Antibody variants against a STAS domain-containing protein from Kiloniella

Target sequence: MAGEFTFTDHPIFRDMIDEAVKTGARSIQLDLQEVEYIDSAGLGMFLVANERSGEEGWKFSISNPREKVQKMFTLAKLETIVPIITD

Starting antibody Fv, numbered sequentially along each chain: VH: QVQLQQSGPRLVRPSQTLSLTCAISGDSVTRPYIAWSWIRQSPSRGLEWLGRTYYLSRWSNDYAVSVKSRITVNPDTSRNQFTLQLNSVTPEDTALYYCARYVLLFLVFDIWGQGTLVTVSS VL: QSALTQPASVSGSPGQSITISCTGTSSDDDEDAIISWYQQHPDKAPKVLLYENSKRASGVSSRFSGSKSGNTASLTISGLQAEDQADYHCSSIDDSFENVFGGGTKLTVL

The predicted pose of the binder on its target:
């Protein structure tokens, strides 16, 4: 994912998750290293994906958020619910 | 339709504890990603956030540094409400007190209670 | 770093546009700050207008718009109406998770 992640990205994000699950993925890690900005709609989509992962029996995590995106996760308390992976 | 209804005494003597209650209708105090908050307003300080309680996998609180040693905000899940306790009050705690719903993902106070003017005086 | 500065008052005539500023004190943190705006009529609780700098809350007229450039956020009210006469507050949350409010701006509709 690159650039901005907003409400208009919701169908693309949902379809990506659906395709991964359809092919039997047991863990989906979303790499955000090229994402410069995220808003409340984007954060909401991650929470929905995380809740869905628990209901369907796969794991969801986020990796490599840039400084500004990480700040949004921190202010909105997202990191207490969604695993954030750093190397 | 979500509504917040405040109750509690309007006169408190210095050194006592100020206690207020905010009853929630149309929503649940346990709703995830919602922080139930207290804010006060006075001519000298304007709007001043005091603290919040919220449930994200467990109950947590955040308190303003200015009142951290004296404040407690507690949920009451059986009555669907939350409370403010502010210990050791002085006349400088005289203010109009609001409860408010803070939506964590939007970083906004979207629903406010009606306000309770609390006077701290002998 | 937690102070938000607003003008004490602004005024305008019906039909005009006005802008209320909200300026932070720390450039790095304030450039990333997420601002919400509230309208407060006399003897009433505040009511949310905008969140995330520029998004309108449900039911808020498109006459209210917001923007942010650097450490300064702006609320613009177009087509001023008598009922817009109120106090306006900006707010953000800081890195210590404290909500901060500006001092408020009294809007007078002439």
């Amino acid at each position: 994912m690159a650039g901005e992640f907003t409400f208009t990205d919701h169908p693309i994000f949902r379809d990506m998750i659906d395709e991964a699950v359809k092919t039997g993925a047991r863990s989906i890690q979303l790499d955000l290293q090229e994402v410069e900005y995220i808003d409340s709609a984007g954060l909401g989509m991650f929470l929905v994906a995380n809740e869905r992962s628990g209901e369907e029996g796969w794991k969801f995590s986020i990796s490599n958020p840039r400084e500004k995106v990480q700040k949004m996760f921190t202010l909105a308390k997202l990191e207490t619910i969604v695993p954030i992976i750093t190397d | 339709q979500v509504q917040l209804q405040q109750s509690g005494p309007r006169l408190v003597r210095p050194s006592q504890t100020l206690s207020l209650t905010c009853a929630i209708s149309g929503d649940s105090v346990t709703r995830p990603y919602i922080a139930w908050s207290w804010i006060r307003q006075s001519p000298s300080r304007g709007l001043e956030w005091l603290g919040r309680t919220y449930y994200l996998s467990r109950w947590s609180n955040d308190y303003a540094v200015s009142v951290k040693s004296r404040i407690t905000v507690n949920p009451d899940t059986s009555r669907n409400q939350f409370t403010l306790q502010l210990n050791s009050v002085t006349p400088e705690d005289t203010a109009l007190y609001y409860c408010a719903r803070y939506v964590l993902l939007f970083l906004v106070f979207d629903i406010w209670g009606q306000g309770t003017l609390v006077t701290v005086s002998s | 770093q937690s102070a938000l500065t607003q003008p004490a008052s602004v005024s305008g005539s019906p039909g005009q546009s006005i802008t209320i500023s909200c300026t932070g004190t720390s450039s790095d943190d304030d450039e990333d700050a997420i601002i919400s705006w509230y309208q407060q009529h006399p003897d009433k609780a505040p009511k949310v207008l905008l969140y995330e700098n520029s998004k309108r809350a449900s039911g808020v007229s498109s006459r209210f718009s917001g923007s942010k450039s650097g450490n300064t956020a702006s609320l613009t009210i177009s087509g001023l109406q008598a009922e817009d006469q109120a106090d306006y507050h900006c707010s953000s949350i800081d890195d210590s998770f404290e909500n901060v409010f500006g001092g408020g701006t009294k809007l007078t509709v002439l």

All structures and binding effects described here are computed predictions, not measurements.

Problem 1. Evaluate heavy-chain Tyr54 to Gln with Leu56 to Tyr: better predicted binder, worse, or equivalent?

Solution. A worse predicted binder, so the start remains the reference, the design each round builds on. Tyr54 hydrogen-bonds to target Lys77, while Leu56 rests against target Lys77 and Ile81. The variant cannot be placed reliably, so disruption of these contacts is only an inference.

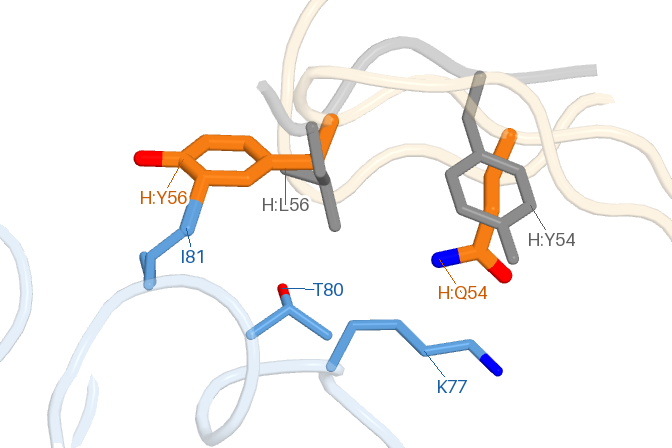
Heavy-chain Tyr54 to Gln and Leu56 to Tyr (old side chains gray, new orange) beside target Lys77, Thr80 and Ile81 (blue). Dashes in these pictures mark polar contacts in a single prediction; a bond that most other predictions lack is treated as absent in the text.

Problem 2. Tell me whether or not light-chain Glu52 to Tyr with Ile93 to Met compromises binding.

Solution. It does, severely, in the prediction, and the reference stands. Glu52 hydrogen-bonds to the side chain and backbone of target Ser40, and Ile93 meets target Leu75. No dependable complex emerges, and either substitution could be responsible.

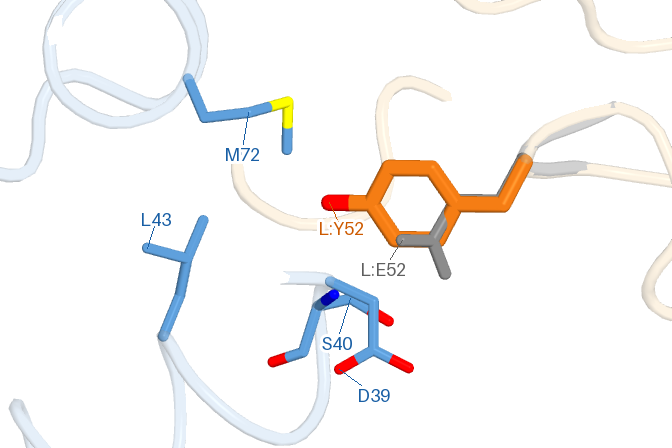
Light-chain Glu52 to Tyr, overlaid on the earlier pose, near target Asp39, Ser40, Leu43 and Met72.

Problem 3. What would you expect heavy-chain Ser57 to Lys with light-chain Asp94 to Thr to do to binding, if anything?

Solution. The prediction is stronger binding, and this becomes the reference. Ser57 only grazes target Ile81, whereas the longer lysine lies against it. Light-chain position 94 stays marginal to target Leu75, which light-chain Phe97 now contacts. Better coverage of these nonpolar residues may explain the joint gain.

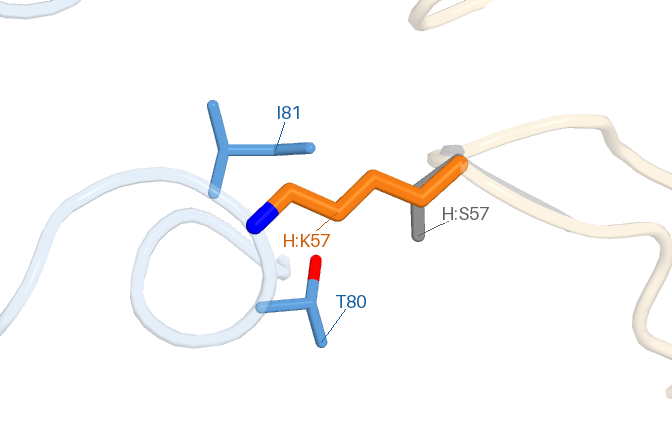
Heavy-chain Ser57 to Lys beside target Thr80 and Ile81.

Problem 4. Say what heavy-chain Tyr33 to Phe with Phe106 to Ala does to the interaction.

Solution. It tightens the modelled interaction, and both substitutions are kept. Phe33 retains target Leu47 and Ile81 and adds Leu78; a ring without a hydroxyl plausibly suits this greasy helical patch. Ala106 gives up most contact with target Ser40, so the ring there appears dispensable.

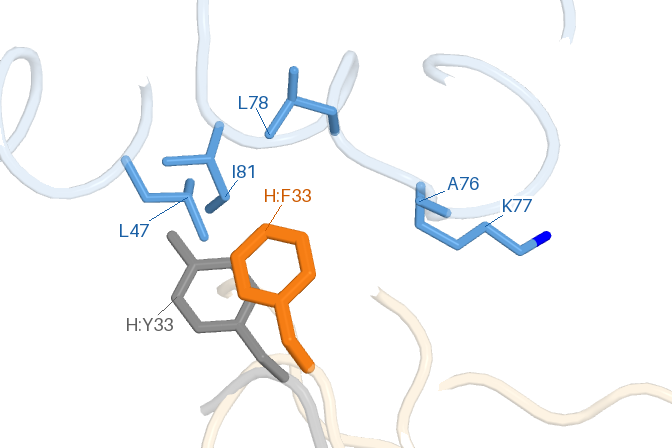
Heavy-chain Tyr33 to Phe among target Leu47, Leu78 and Ile81.

Problem 5. Evaluate heavy-chain Pro32 to Ser with light-chain Asp29 to Glu and Phe97 to Gln: better, worse, or equivalent?

Solution. A better predicted binder, and the new reference. Gln97 trades ring contacts with target Thr74, Leu75 and Lys77 for a hydrogen bond to Lys77, while heavy-chain Leu56 gains target Thr80. The other two positions have little or no target contact before or after. The hydrogen bond may help, but its effect is not isolated.

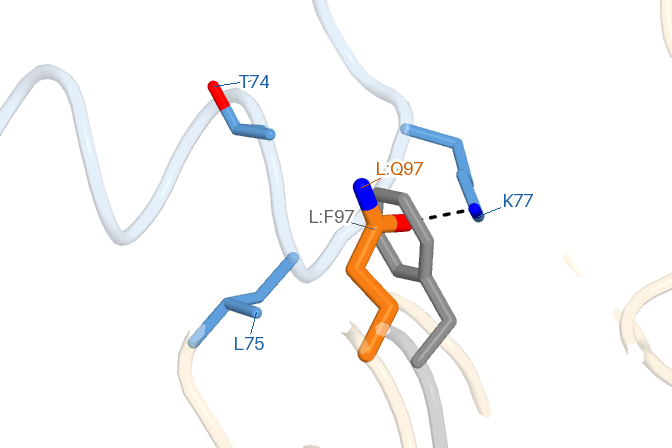
Light-chain Phe97 to Gln near target Thr74, Leu75 and Lys77.

Problem 6. Tell me whether or not heavy-chain Leu104 to Val with Leu107 to Val compromises binding.

Solution. Yes, predicted binding falls sharply, and neither is kept. Val104 still meets target Ala76 and Lys77, but Val107 loses target Met72 and Leu75. Valine, one carbon shorter, probably cannot reach that helix from this point in CDR-H3.

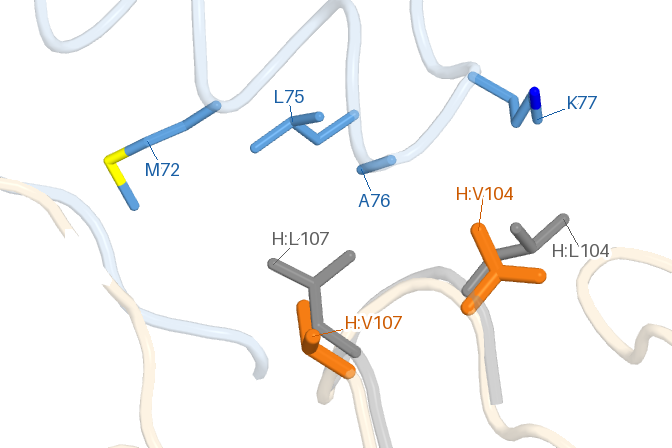
Heavy-chain Leu104 to Val and Leu107 to Val near target Met72, Leu75, Ala76 and Lys77.

Problem 7. What would you expect from heavy-chain Leu56 to Tyr with Ala106 to Thr?

Solution. Much weaker predicted binding, so the reference stays. Thr106 gains contact with target Ser40, but Tyr56 loses target Lys77. Heavy-chain Tyr54 also loses its hydrogen bond to that lysine, and heavy-chain Lys57 leaves target Ile81. The bulky ring may unsettle CDR-H2.

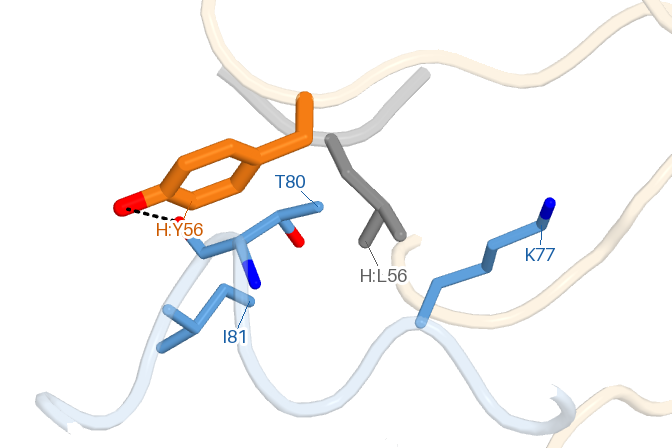
Heavy-chain Leu56 to Tyr beside target Lys77, Thr80 and Ile81.

Problem 8. Say what light-chain Tyr51 to Ala with Ile93 to Trp does to the interaction.

Solution. It loosens the computed interaction and is set aside. Framework position 51 loses a glancing contact with target Ser40. Trp93 meets target Leu75 as isoleucine does, but heavy-chain Phe33 loses target Leu78, perhaps because the changes in size shift the fit.

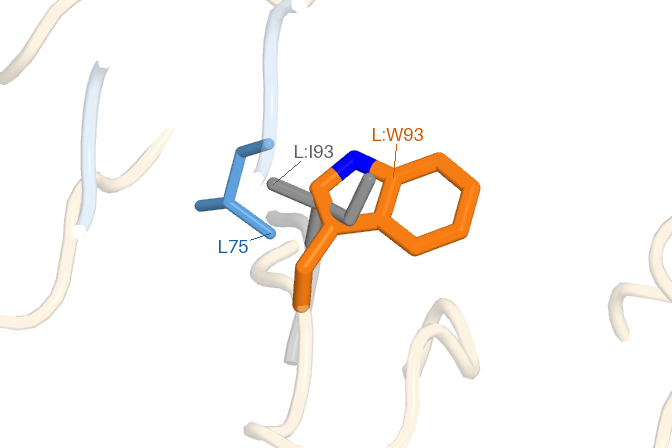
Light-chain Ile93 to Trp beside target Leu75.

Problem 9. Evaluate heavy-chain Leu105 to Arg with light-chain Glu52 to Leu: better, worse, or equivalent?

Solution. A far worse predicted binder, leaving the reference unchanged. Arginine brings charge to a position facing target Leu43 and Leu47, and leucine cannot make glutamate's hydrogen bonds to target Ser40. Both are plausible costs, though the variant's pose is too uncertain to show either.

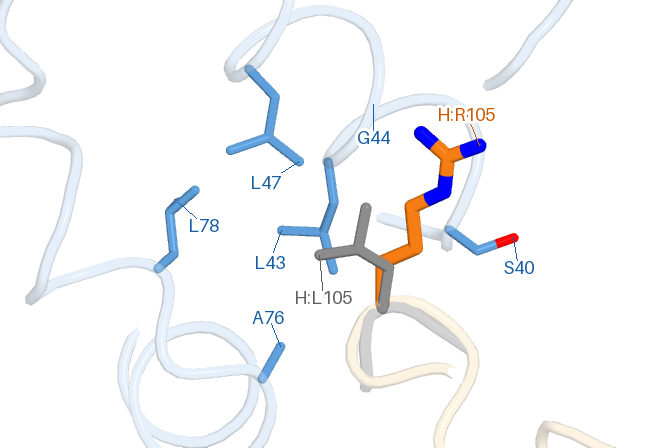
Heavy-chain Leu105 to Arg near target Leu43, Gly44 and Leu47.

Problem 10. Tell me whether or not heavy-chain Leu56 to Gln and Leu104 to Phe, with light-chain Asp95 to Leu, compromise binding.

Solution. They do, in the model, and are dropped. Gln56 hydrogen-bonds to target Thr80 but leaves Lys77 and Ile81, while Phe104 keeps the same partners. Leu95 touches target Lys71 and Leu75 but forfeits aspartate's salt bridge to Lys71. Heavy-chain Asp62 also loses its bridge to target Lys77, so weaker charge pairing may contribute.

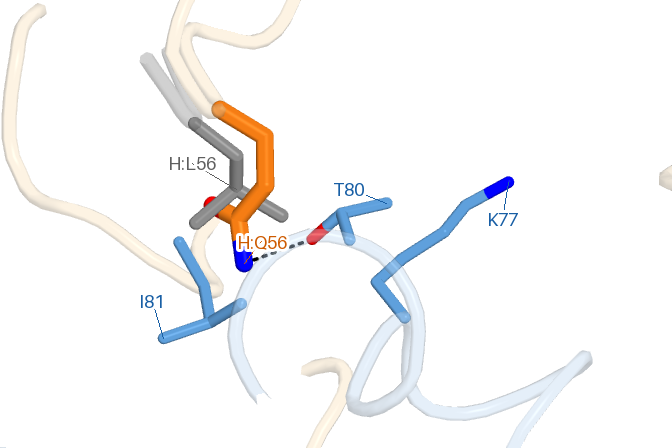
Heavy-chain Leu56 to Gln beside target Lys77, Thr80 and Ile81.

Problem 11. What would you expect heavy-chain Leu56 to Asp with Leu105 to Tyr to do to binding?

Solution. Weaken it greatly, the model predicts, so the reference holds. Asp56 hydrogen-bonds to target Thr80 but loses Lys77. Tyr105 keeps target Leu43 and Leu47 and adds Ser40 and Gly44. However, heavy-chain Phe33, Tyr54 and Lys57 each lose an interaction, suggesting that the added charge or bulk disturbs the surrounding fit.

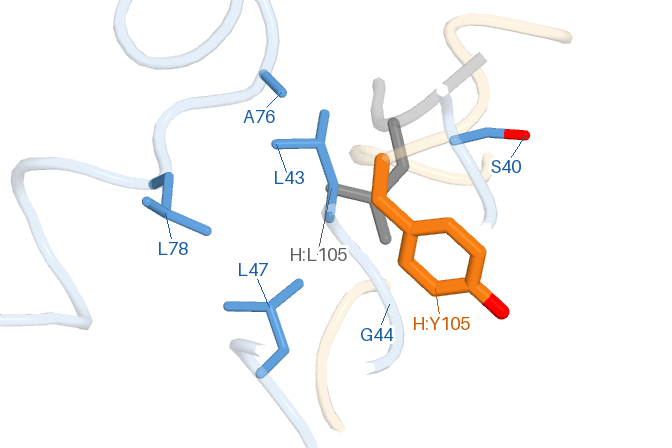
Heavy-chain Leu105 to Tyr among target Ser40, Leu43, Gly44 and Leu47.

Problem 12. Say what heavy-chain Leu56 to Lys and Lys57 to Ser, with light-chain Ile93 to Val, do to the interaction.

Solution. They loosen it greatly in the prediction and are discarded. Ser57 loses lysine's contact with target Ile81 and its hydrogen bond to the Thr80 backbone. Lys56 gains hydrogen bonds to target Thr80 and the Lys77 backbone, but its positive charge may be unwelcome beside Lys77. Val93 still reaches target Leu75.

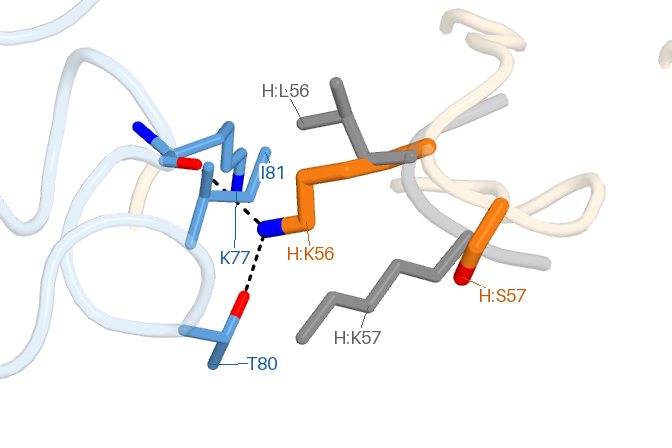
Heavy-chain Leu56 to Lys and Lys57 to Ser near target Lys77, Thr80 and Ile81.

Problem 13. Evaluate heavy-chain Tyr54 to Leu and Leu56 to Ile, with light-chain Asp32 to Pro: better, worse, or equivalent?

Solution. A worse predicted binder, and the reference remains. Leu54 touches target Lys77 without tyrosine's hydrogen bond, Ile56 misses target Thr80, and Pro32 only brushes target Lys68. These losses apparently outweigh gains elsewhere, including a salt bridge from light-chain Glu31 to target Lys71.

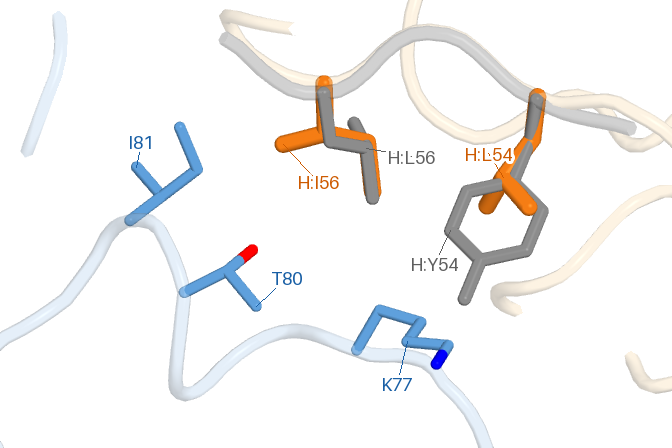
Heavy-chain Tyr54 to Leu and Leu56 to Ile near target Lys77, Thr80 and Ile81.

Problem 14. Tell me whether or not heavy-chain Lys57 to Arg with light-chain Asp32 to Lys compromises binding.

Solution. Yes, predicted binding weakens, and neither carries forward. Arg57 keeps lysine's contacts and adds a hydrogen bond to the target Ile81 backbone. Lys32 exchanges contact with target Lys68 for a salt bridge to target Glu67. The contacts do not explain this decline.

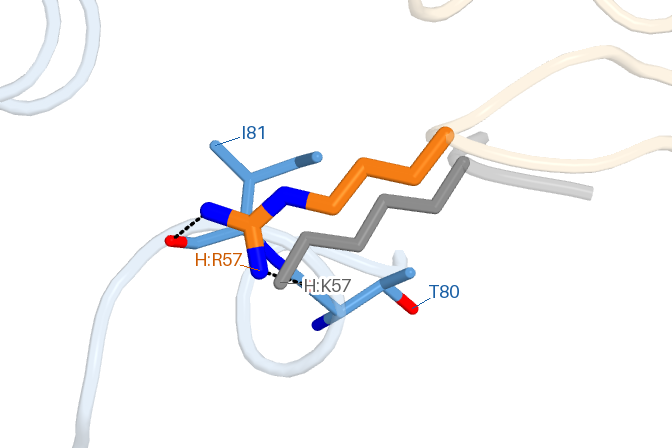
Heavy-chain Lys57 to Arg beside target Thr80 and Ile81.

Problem 15. What would you expect from heavy-chain Leu56 to Gln with light-chain Ala33 to Leu?

Solution. Weaker predicted binding, so the reference is retained. Light-chain position 33 makes no lasting target contact either way. Gln56 hydrogen-bonds to target Thr80 and the Lys77 backbone but loses leucine's close fit against Lys77. That nonpolar fit may be worth more, although an indirect effect of Leu33 is possible.

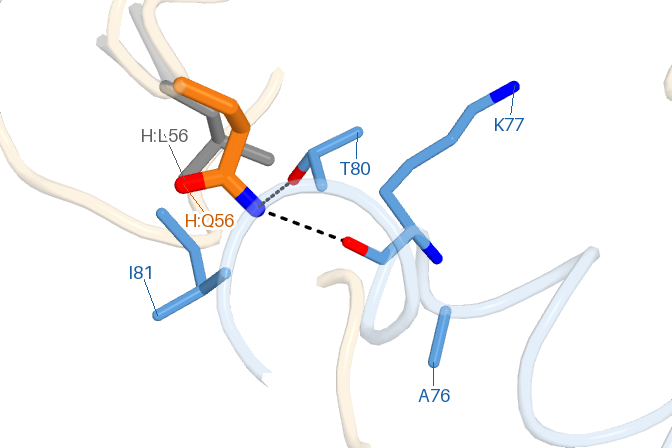
Heavy-chain Leu56 to Gln near target Ala76, Lys77, Thr80 and Ile81.

The best design overall comes from round 5 and is predicted to bind far better than the start. It combines heavy-chain Ser32, Phe33, Lys57 and Ala106 with light-chain Glu29, Thr94 and Gln97.

Its sequence: VH: QVQLQQSGPRLVRPSQTLSLTCAISGDSVTRSFIAWSWIRQSPSRGLEWLGRTYYLKRWSNDYAVSVKSRITVNPDTSRNQFTLQLNSVTPEDTALYYCARYVLLALVFDIWGQGTLVTVSS VL: QSALTQPASVSGSPGQSITISCTGTSSDEDEDAIISWYQQHPDKAPKVLLYENSKRASGVSSRFSGSKSGNTASLTISGLQAEDQADYHCSSITDSQENVFGGGTKLTVL

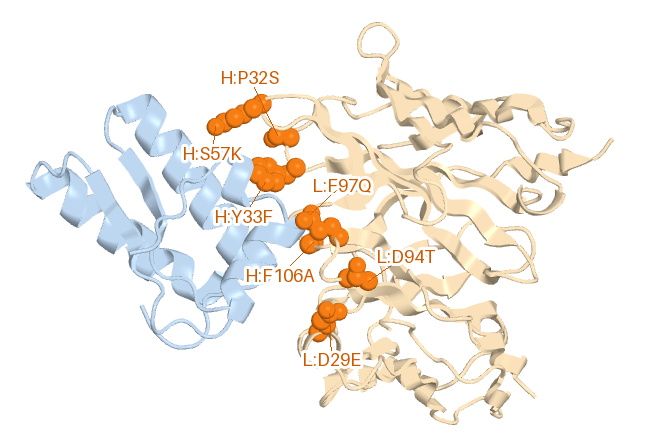
The final complex, with the target pale blue, the binder pale orange and side chains that differ from the start as orange spheres.

The predictions favor nonpolar side chains over the target's helices: heavy-chain Phe33 on target Leu47, Leu78 and Ile81, heavy-chain Leu105 on target Leu43 and Leu47, and heavy-chain Leu104 and Leu107 with light-chain Ile34 and Ile93 across target Met72, Leu75 and Ala76. Near target Thr80 and Ile81, they favor heavy-chain Leu56 and Lys57.

Polar partners complete the site. Target Lys77 takes hydrogen bonds from heavy-chain Tyr54 and light-chain Gln97 and a salt bridge from heavy-chain Asp62. Light-chain Glu52, Lys55 and Asp95 pair with target Ser40, Asp39 and Lys71, respectively.

Because substitutions always come in groups, individual preferences remain inferences. With that caution, the predictions argue against replacing heavy-chain Tyr54 or Leu56, shortening heavy-chain Leu107, adding charge or bulk at heavy-chain Leu105, and replacing light-chain Glu52 or Ile93.